The target was CcbP, a calcium binding protein from Anabaena: MTRPDKDEEREERIHMEIIVDAYGPEEQATSWYTYLSDTLQFPFSARCAVRHTTSPLEPGEVVKVVAMAPDEVCEHDMLVSIQWNRRQFAVPLIQLEGLQVDEEARQAIEDWQYWVNRGYAL

The starting design was a 64-residue minibinder: MTRRERVKMYLDLALEKFLEGNVEEYKRYYRLFLEEYNADPGISKNFSFMVMFGRFKRAVRKAQ

The two are predicted to dock like this:
């Protein structure tokens, strides 16, 4: 078991505010997408904290996050669009830590990390 | 007008009427939305349409 300890306050908030009407993984993904879209303040700076096989980012790299990725690619994971010169690339939110984000955005990023790290996958 | 266009239109109207406090028109447009939304699995099982519906549900919940 590598899951973080259960956080009862965070569990209650997630269930009451984020996935309140979600009865399966597709609806939960919908709820997470809309919650993150509403709560993250774009654009923001983030640092890559972990390597992810579907992403070219290396730990320590700082990126500018400009939007949630299009919803059609977020059914099974929450992706964000990062700006790279004149192009945008989608990377998993799970690998990022927000830099100088407000408390609500920090909480939202941490909520998603908690959800994924508890093994509650989409 | 396609079913996909009607689905979006009815949901937009339902939210508008809900925010105005017009309960009867809200119920009317929401029912029309549900009829079109559920008539086509290409809509009701499509993630982008599910996100659209999810945004509506959050907006209604926040306004209550």
């Amino acid at each position: 078991m590598t899951r973080p300890d259960k956080d009862e306050e965070r569990e209650e908030r997630i269930h009451m505010e984020i996935i309140v009407d979600a009865y399966g993984p597709e609806e939960q993904a919908t709820s997470w997408y809309t919650y993150l879209s509403d709560t993250l303040q774009f654009p923001f700076s983030a640092r890559c904290a972990v390597r992810h096989t579907t992403s070219p980012l290396e730990p320590g790299e700082v990126v500018k996050v400009v939007a949630m990725a299009p919803d059609e690619v977020c059914e099974h994971d929450m992706l964000v669009s990062i700006q790279w010169n004149r192009r945008q690339f989608a990377v998993p939110l799970i690998q990022l830590e927000g830099l100088q984000v407000d408390e609500e955005a920090r909480q939202a990023i941490e909520d998603w990390q908690y959800w994924v790290n508890r093994g509650y996958a989409l | 007008m396609t079913r996909r266009e009607r689905v979006k239109m009815y949901l937009d109207l339902a939210l508008e009427k809900f925010l105005e406090g017009n309960v009867e028109e809200y119920k009317r447009y929401y029912r029309l939305f549900l009829e079109e939304y559920n008539a086509d699995p290409g809509i009701s099982k499509n993630f982008s349409f599910m996100v659209m519906f999810g945004r509506f549900k959050r907006a209604v919940r926040k306004a209550q």

The site centered on a target helix carrying T30, Y33, T34 and Y35, with acidic E26 and E27 toward one end and D38 toward the other. Helix 4 of the binder lay against it. Binder F47, S48 and V51 gathered around target D71, and binder M50 rested on target E26 and E27. Further along, binder R55, R58 and K62 met the target between T34 and D38, while binder R61 reached target E17 and V20. All structures and binding effects were computed rather than measured.

Applied to the starting binder, G54A was predicted to favor binding. The glycine, in helix 4, had only grazed target T30 and T34, whereas alanine settled against T30. Its methyl group probably filled a small gap, and alanine also supports a helix better than glycine does. Although the salt bridge from binder K62 to target D38 was lost, this mutant became the parent sequence, the best design so far and the base for further mutations.

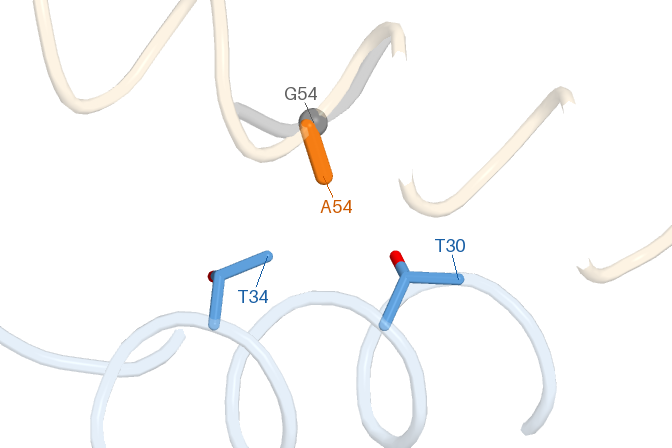
G54A beside target T30 and T34, with the old side chain gray, the new one orange and target residues blue. Only one of the repeated predictions is pictured each time, with dashes for its possible hydrogen bonds; the text counts only contacts that most of the models share.

Set against the parent sequence, the N38Y/A59K mutant was predicted to bind more weakly. Neither binder position 38, in helix 2, nor 59, in helix 4, held a lasting contact with the target before or after. Binder R55 gained contact with target T34, which did not explain the decline. The parent sequence was kept.

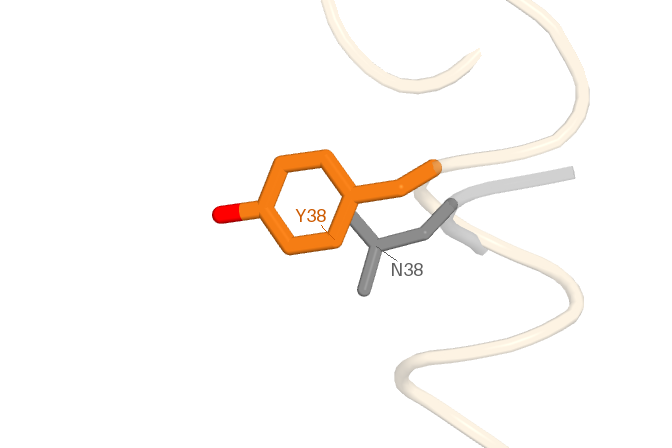
N38Y, with no target residue close enough to be drawn.

The binder was next modified through N38Y and V51A, and its predicted affinity rose. Valine 51 in helix 4 had pressed against target T30, Y33 and D71, while alanine only brushed T30 and T34. Binder Y38 lightly touched target E27. Around them, binder F47 traded target A29, C74 and E75 for Y33, binder K45 formed a salt bridge with target E26, and binder M50 gained contact with target E27. The smaller side chain may have let the helix reseat, though its effect was not isolated. Both mutations were carried forward.

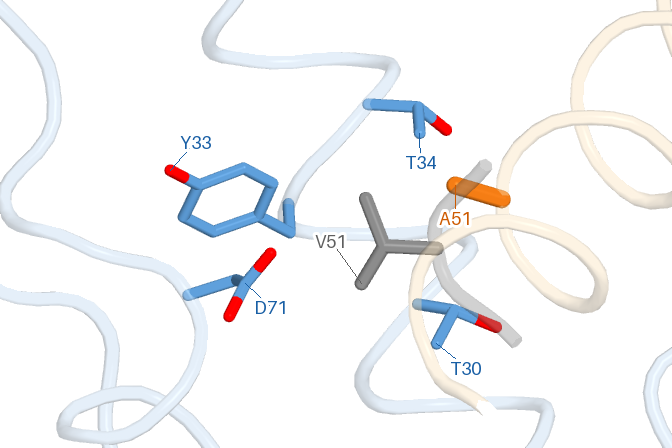
V51A with target T30, Y33, T34 and D71.

Introduced into the new parent sequence, R31A and K45R favored binding in the model. Binder position 31, in helix 2, had no stable target contact as either residue, and arginine at 45, in helix 3, gave up the lysine's salt bridge with target E26. The contacts did not account for the gain, but both mutations were kept.

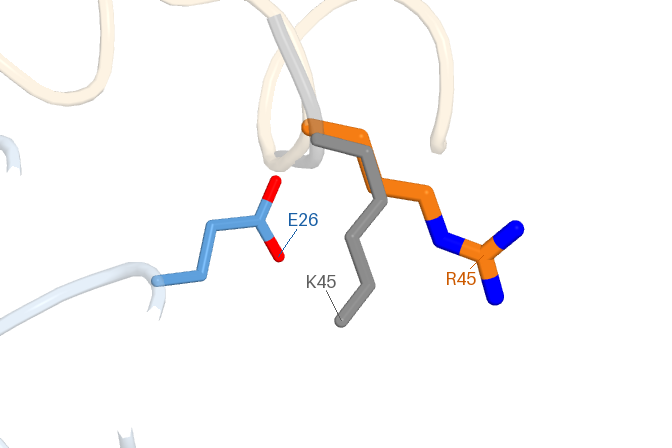
K45R with target E26.

Compared with the parent sequence, the D12E/A31R/A51V mutant was predicted to bind far more weakly. Binder positions 12 and 31 stayed out of the interface. The restored valine again met target T30, Y33 and D71, and binder F47 left target Y33 for A29, C74 and E75. Binder K57, which in the parent sequence engaged target V20 and the D21 backbone, lost both contacts. This suggested that bulk at 51 shifted the seating of helix 4. The mutant was dropped.

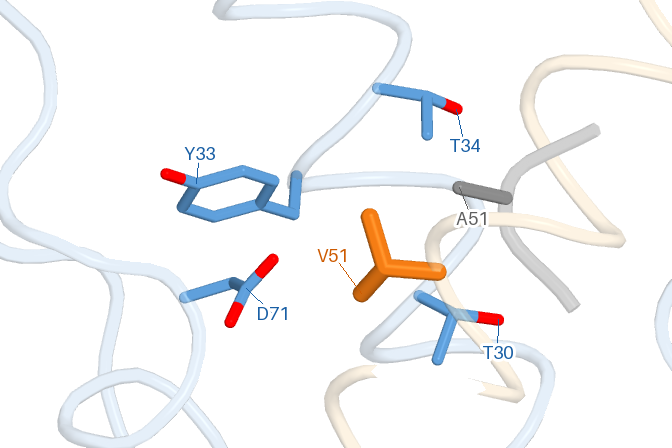
A51V with target T30, Y33, T34 and D71.

With V23T and M52P, the binder's computed affinity fell sharply. Neither position, in helices 2 and 4 respectively, engaged the target before or after, yet binder R61 lost its hydrogen bond to the backbone of target M16. An indirect effect on the binder's fold was possible, but could not be assigned to either mutation. Neither was retained.

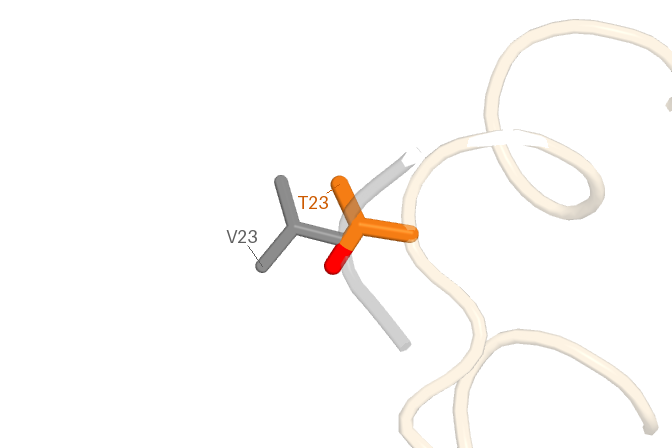
V23T, with no target residue near enough to show.

Applied together, A54S, R55K and R58K were predicted to strongly disfavor binding. In the parent sequence, binder A54 sat lightly by target T30, S31 and T34, and both arginines lay against target T34 and formed salt bridges with D38. Binder R58 also touched target E17, V20 and Y35 and hydrogen-bonded to T34 and the S31 backbone. The mutant could not be placed reliably, so its contacts were unknown. Lysine keeps the charge but lacks arginine's flat, multiply hydrogen-bonding head, which may have mattered here. The parent sequence stood.

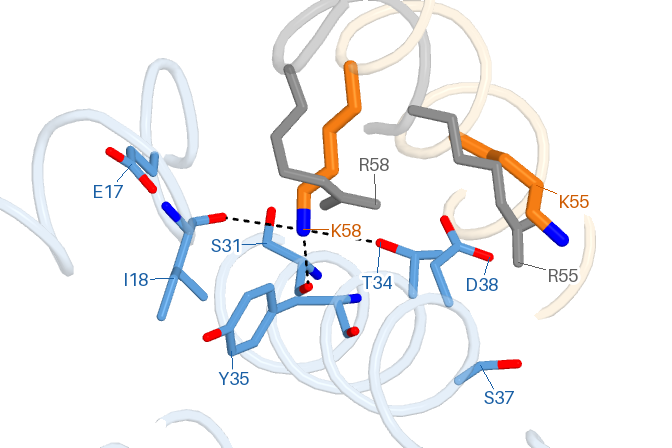
R58K and R55K with target E17, S31, T34, Y35 and D38.

The K57R/R61Y mutant was expected to bind much more weakly than the parent sequence. At binder position 57, arginine stayed against target V20 and D21 and found hydrogen bonds to S31 and the V20 backbone, but lost the lysine's salt bridge with E27 and its bond to the D21 backbone. At 61, tyrosine leaned on target M16 and E17 without the arginine's D21 salt bridge or M16 backbone bond. Losing charge pairs on this acidic surface was a likely cost, and the mutant was set aside.

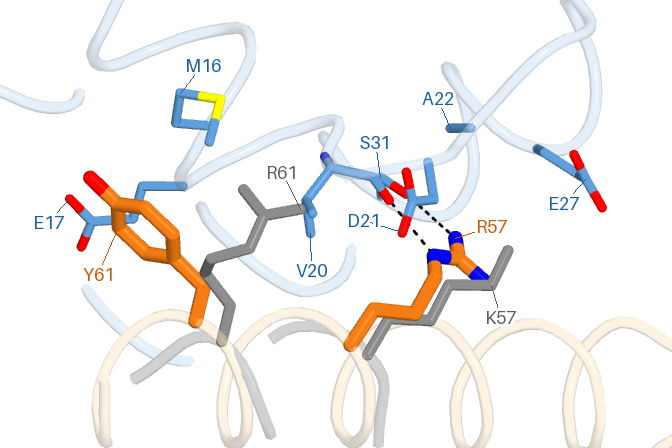
K57R and R61Y with target M16, E17, V20, D21, E27 and S31.

When the binder was altered through R55H and K57N, its predicted affinity dropped steeply. The original helix 4 residues had formed salt bridges with target D38 and E27, respectively. No dependable arrangement emerged for the mutant, but a mostly neutral histidine and a short, uncharged asparagine would probably replace those links poorly. Both mutations were discarded.

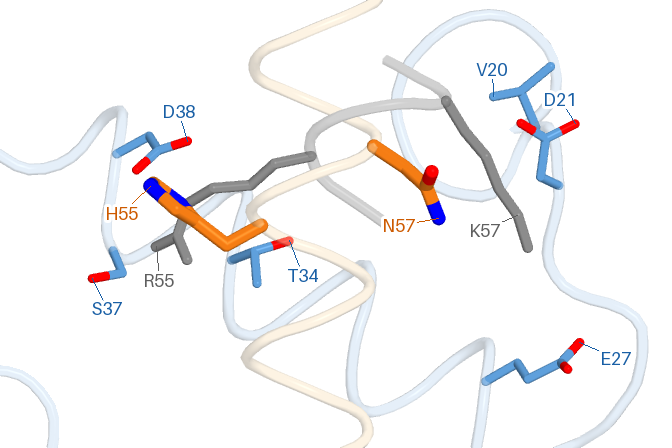
R55H and K57N with target V20, D21, E27, T34 and D38.

Added to the parent sequence, Y38E, R45I and R58Q heavily disfavored modelled binding. Binder position 38 lost its faint touch on target E27, and position 45 remained unengaged. Glutamine at 58 hydrogen-bonded to the backbones of target I18 and S31, but lost the arginine's D38 salt bridge and its fit against E17, V20, T34 and Y35. That seemed the likeliest cause, although a new glutamate near target E27 could also have been repelled. None of the mutations was kept.

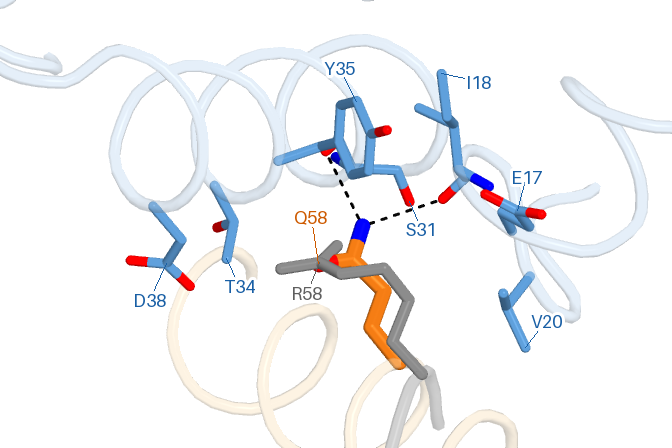
R58Q with target E17, I18, V20, S31, T34, Y35 and D38.

Relative to the parent sequence, the single mutant R55S was predicted to bind far less tightly. Serine only skimmed target T34 and D38, where arginine had covered the first and paired with the charge of the second. Binder R58 also lost its bond to the target S31 backbone, and a new hydrogen bond from binder S48 to target D71 did not compensate. Here the loss traced to one position, which apparently needed reach and positive charge. Arginine stayed.

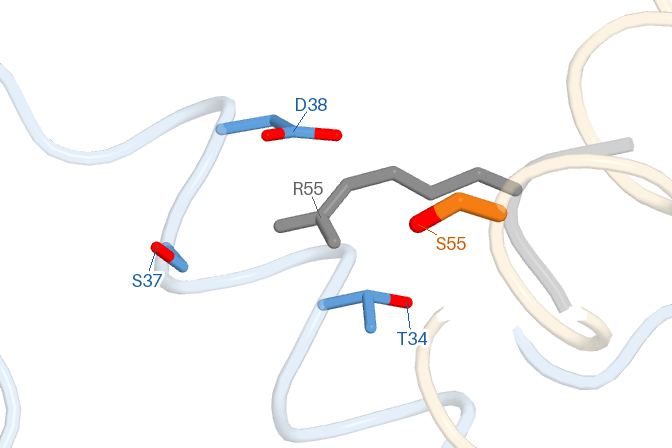
R55S with target T34, S37 and D38.

Through A54I and R61K, the binder's expected affinity declined greatly. Isoleucine at 54 pressed on target S31, where alanine had sat lightly. Lysine at 61 still lay against target M16 and V20 but lost the M16 backbone bond and the D21 salt bridge, and binder K57 lost its pairing with target E27. Crowding at 54, the shorter side chain at 61, or both could have been responsible. The parent sequence was unchanged.

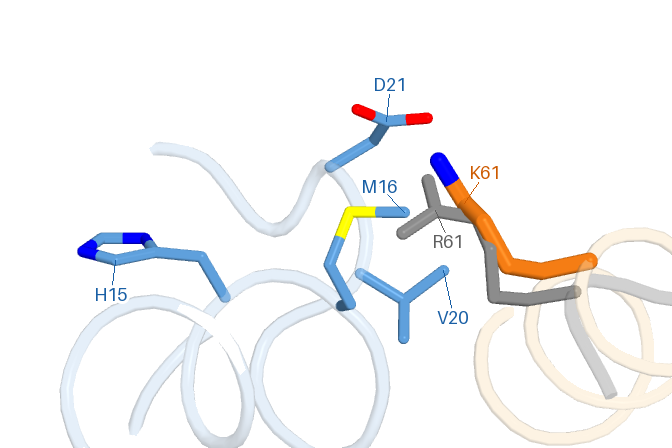
R61K with target H15, M16, V20 and D21.

Made in the parent sequence, the reversions A51V and A54G were computed to strongly disfavor binding. Both alanines had lain close to target T34, with binder A54 also near target T30 and S31. The mutant's position on the target was too uncertain to read contacts from. The result agreed with earlier signs that alanine suited both positions, and the alanines were retained.

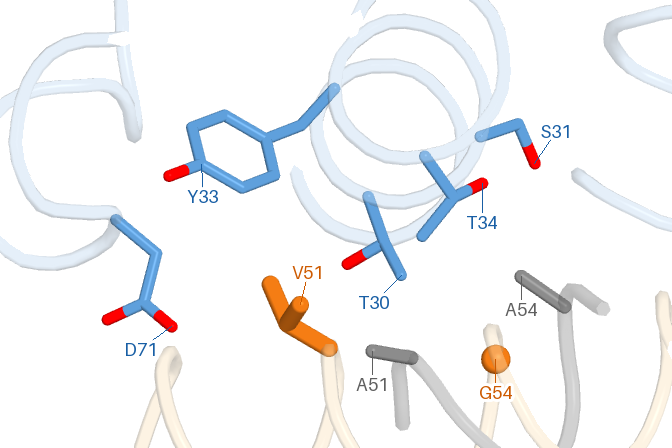
A51V and A54G with target T30, S31, Y33, T34 and D71.

Next to the parent sequence, the M50R/R58K mutant was a far weaker binder by prediction. Binder M50 had rested along target E26, E27 and T30, and binder R58 had linked target E17 and V20 with the helix bearing D38. The model gave no trustworthy placement for the mutant. Extra positive charge was apparently no substitute for side-chain shape, even near acidic residues, and neither mutation was adopted.

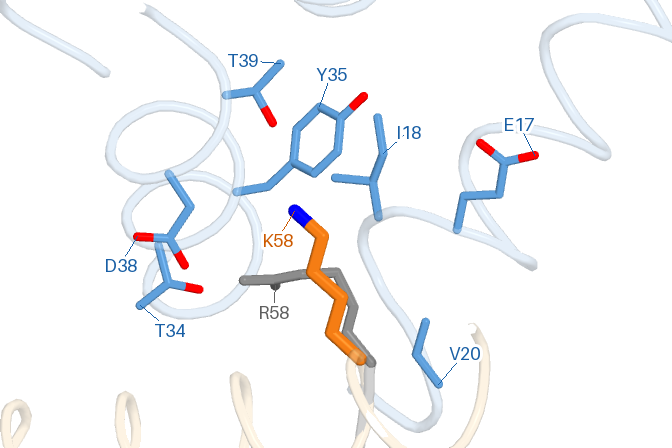
R58K, with the mutant laid onto the parent sequence's pose, near target E17, V20, T34, Y35 and D38.

Modifying the binder through F47Y and R55L lowered its predicted affinity substantially. Binder F47 had nestled against target T30, Y33 and D71. The mutant could not be positioned with confidence, but leucine could not have kept the salt bridge with target D38, consistent with R55S. The effect of the added hydroxyl at 47 remained unresolved, and the parent sequence was kept.

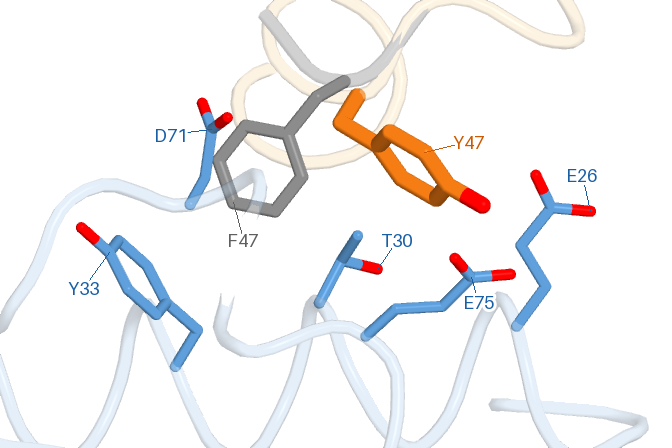
F47Y, with the mutant laid onto the parent sequence's pose, near target E26, T30, Y33, D71 and E75.

Applied to the parent sequence, R45K, M52P and F53Y were predicted to favor binding. Lysine at 45 restored the salt bridge with target E26, and binder Y38 gained a hydrogen bond to target E27. Binder positions 52 and 53, in helix 4, made no lasting target contact before or after. The new polar links may have helped, but an earlier mutant had improved while losing the same salt bridge, so lysine could not take sole credit. Proline, usually disruptive in a helix, was tolerated in this combination. All three mutations were carried forward.

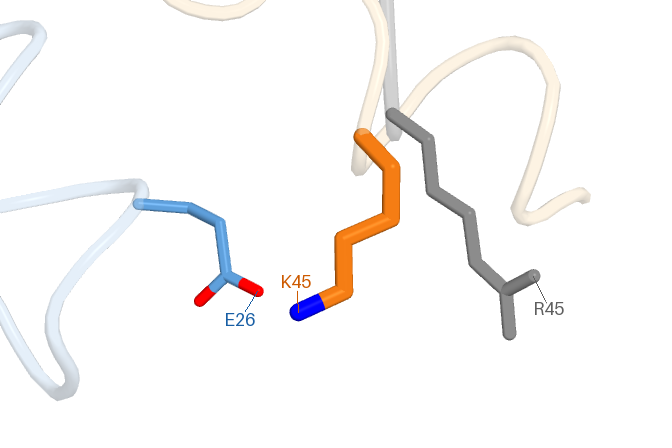
R45K with target E26.

This mutant was the best design overall, predicted to bind far better than the start, from which it differed by R31A, N38Y, V51A, M52P, F53Y and G54A: MTRRERVKMYLDLALEKFLEGNVEEYKRYYALFLEEYYADPGISKNFSFMAPYARFKRAVRKAQ

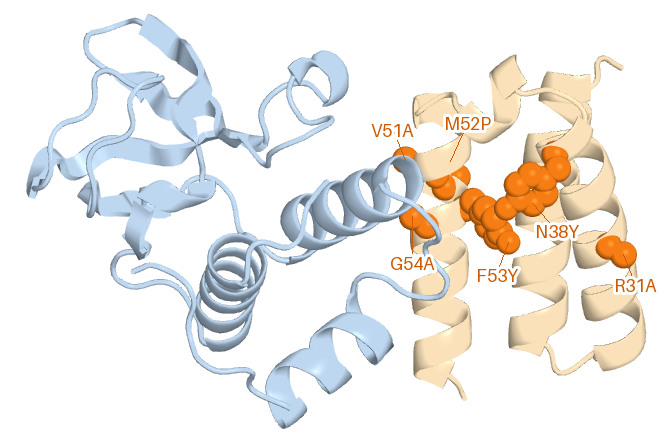
The final complex, with the target pale blue, the binder pale orange and side chains that differ from the start as orange spheres.

For this target, the predictions favored a binder helix with long basic side chains matched to specific acids: R55 and R58 to target D38, K57 to target E27, and R61 to target D21. Binder K57, R58 and R61 also hydrogen-bonded to the target backbone. Facing target T30 and T34, the favored designs had small alanines at 51 and 54. Hydrophobic binder F47 and M50 covered the surface around target T30, while binder Y38 and K45 added polar links to target E27 and E26. The predictions argued against glycine at 54, bulky residues at 51 or 54, and replacing those four basic residues, even by swapping lysine and arginine, although among them only R55 was tested alone.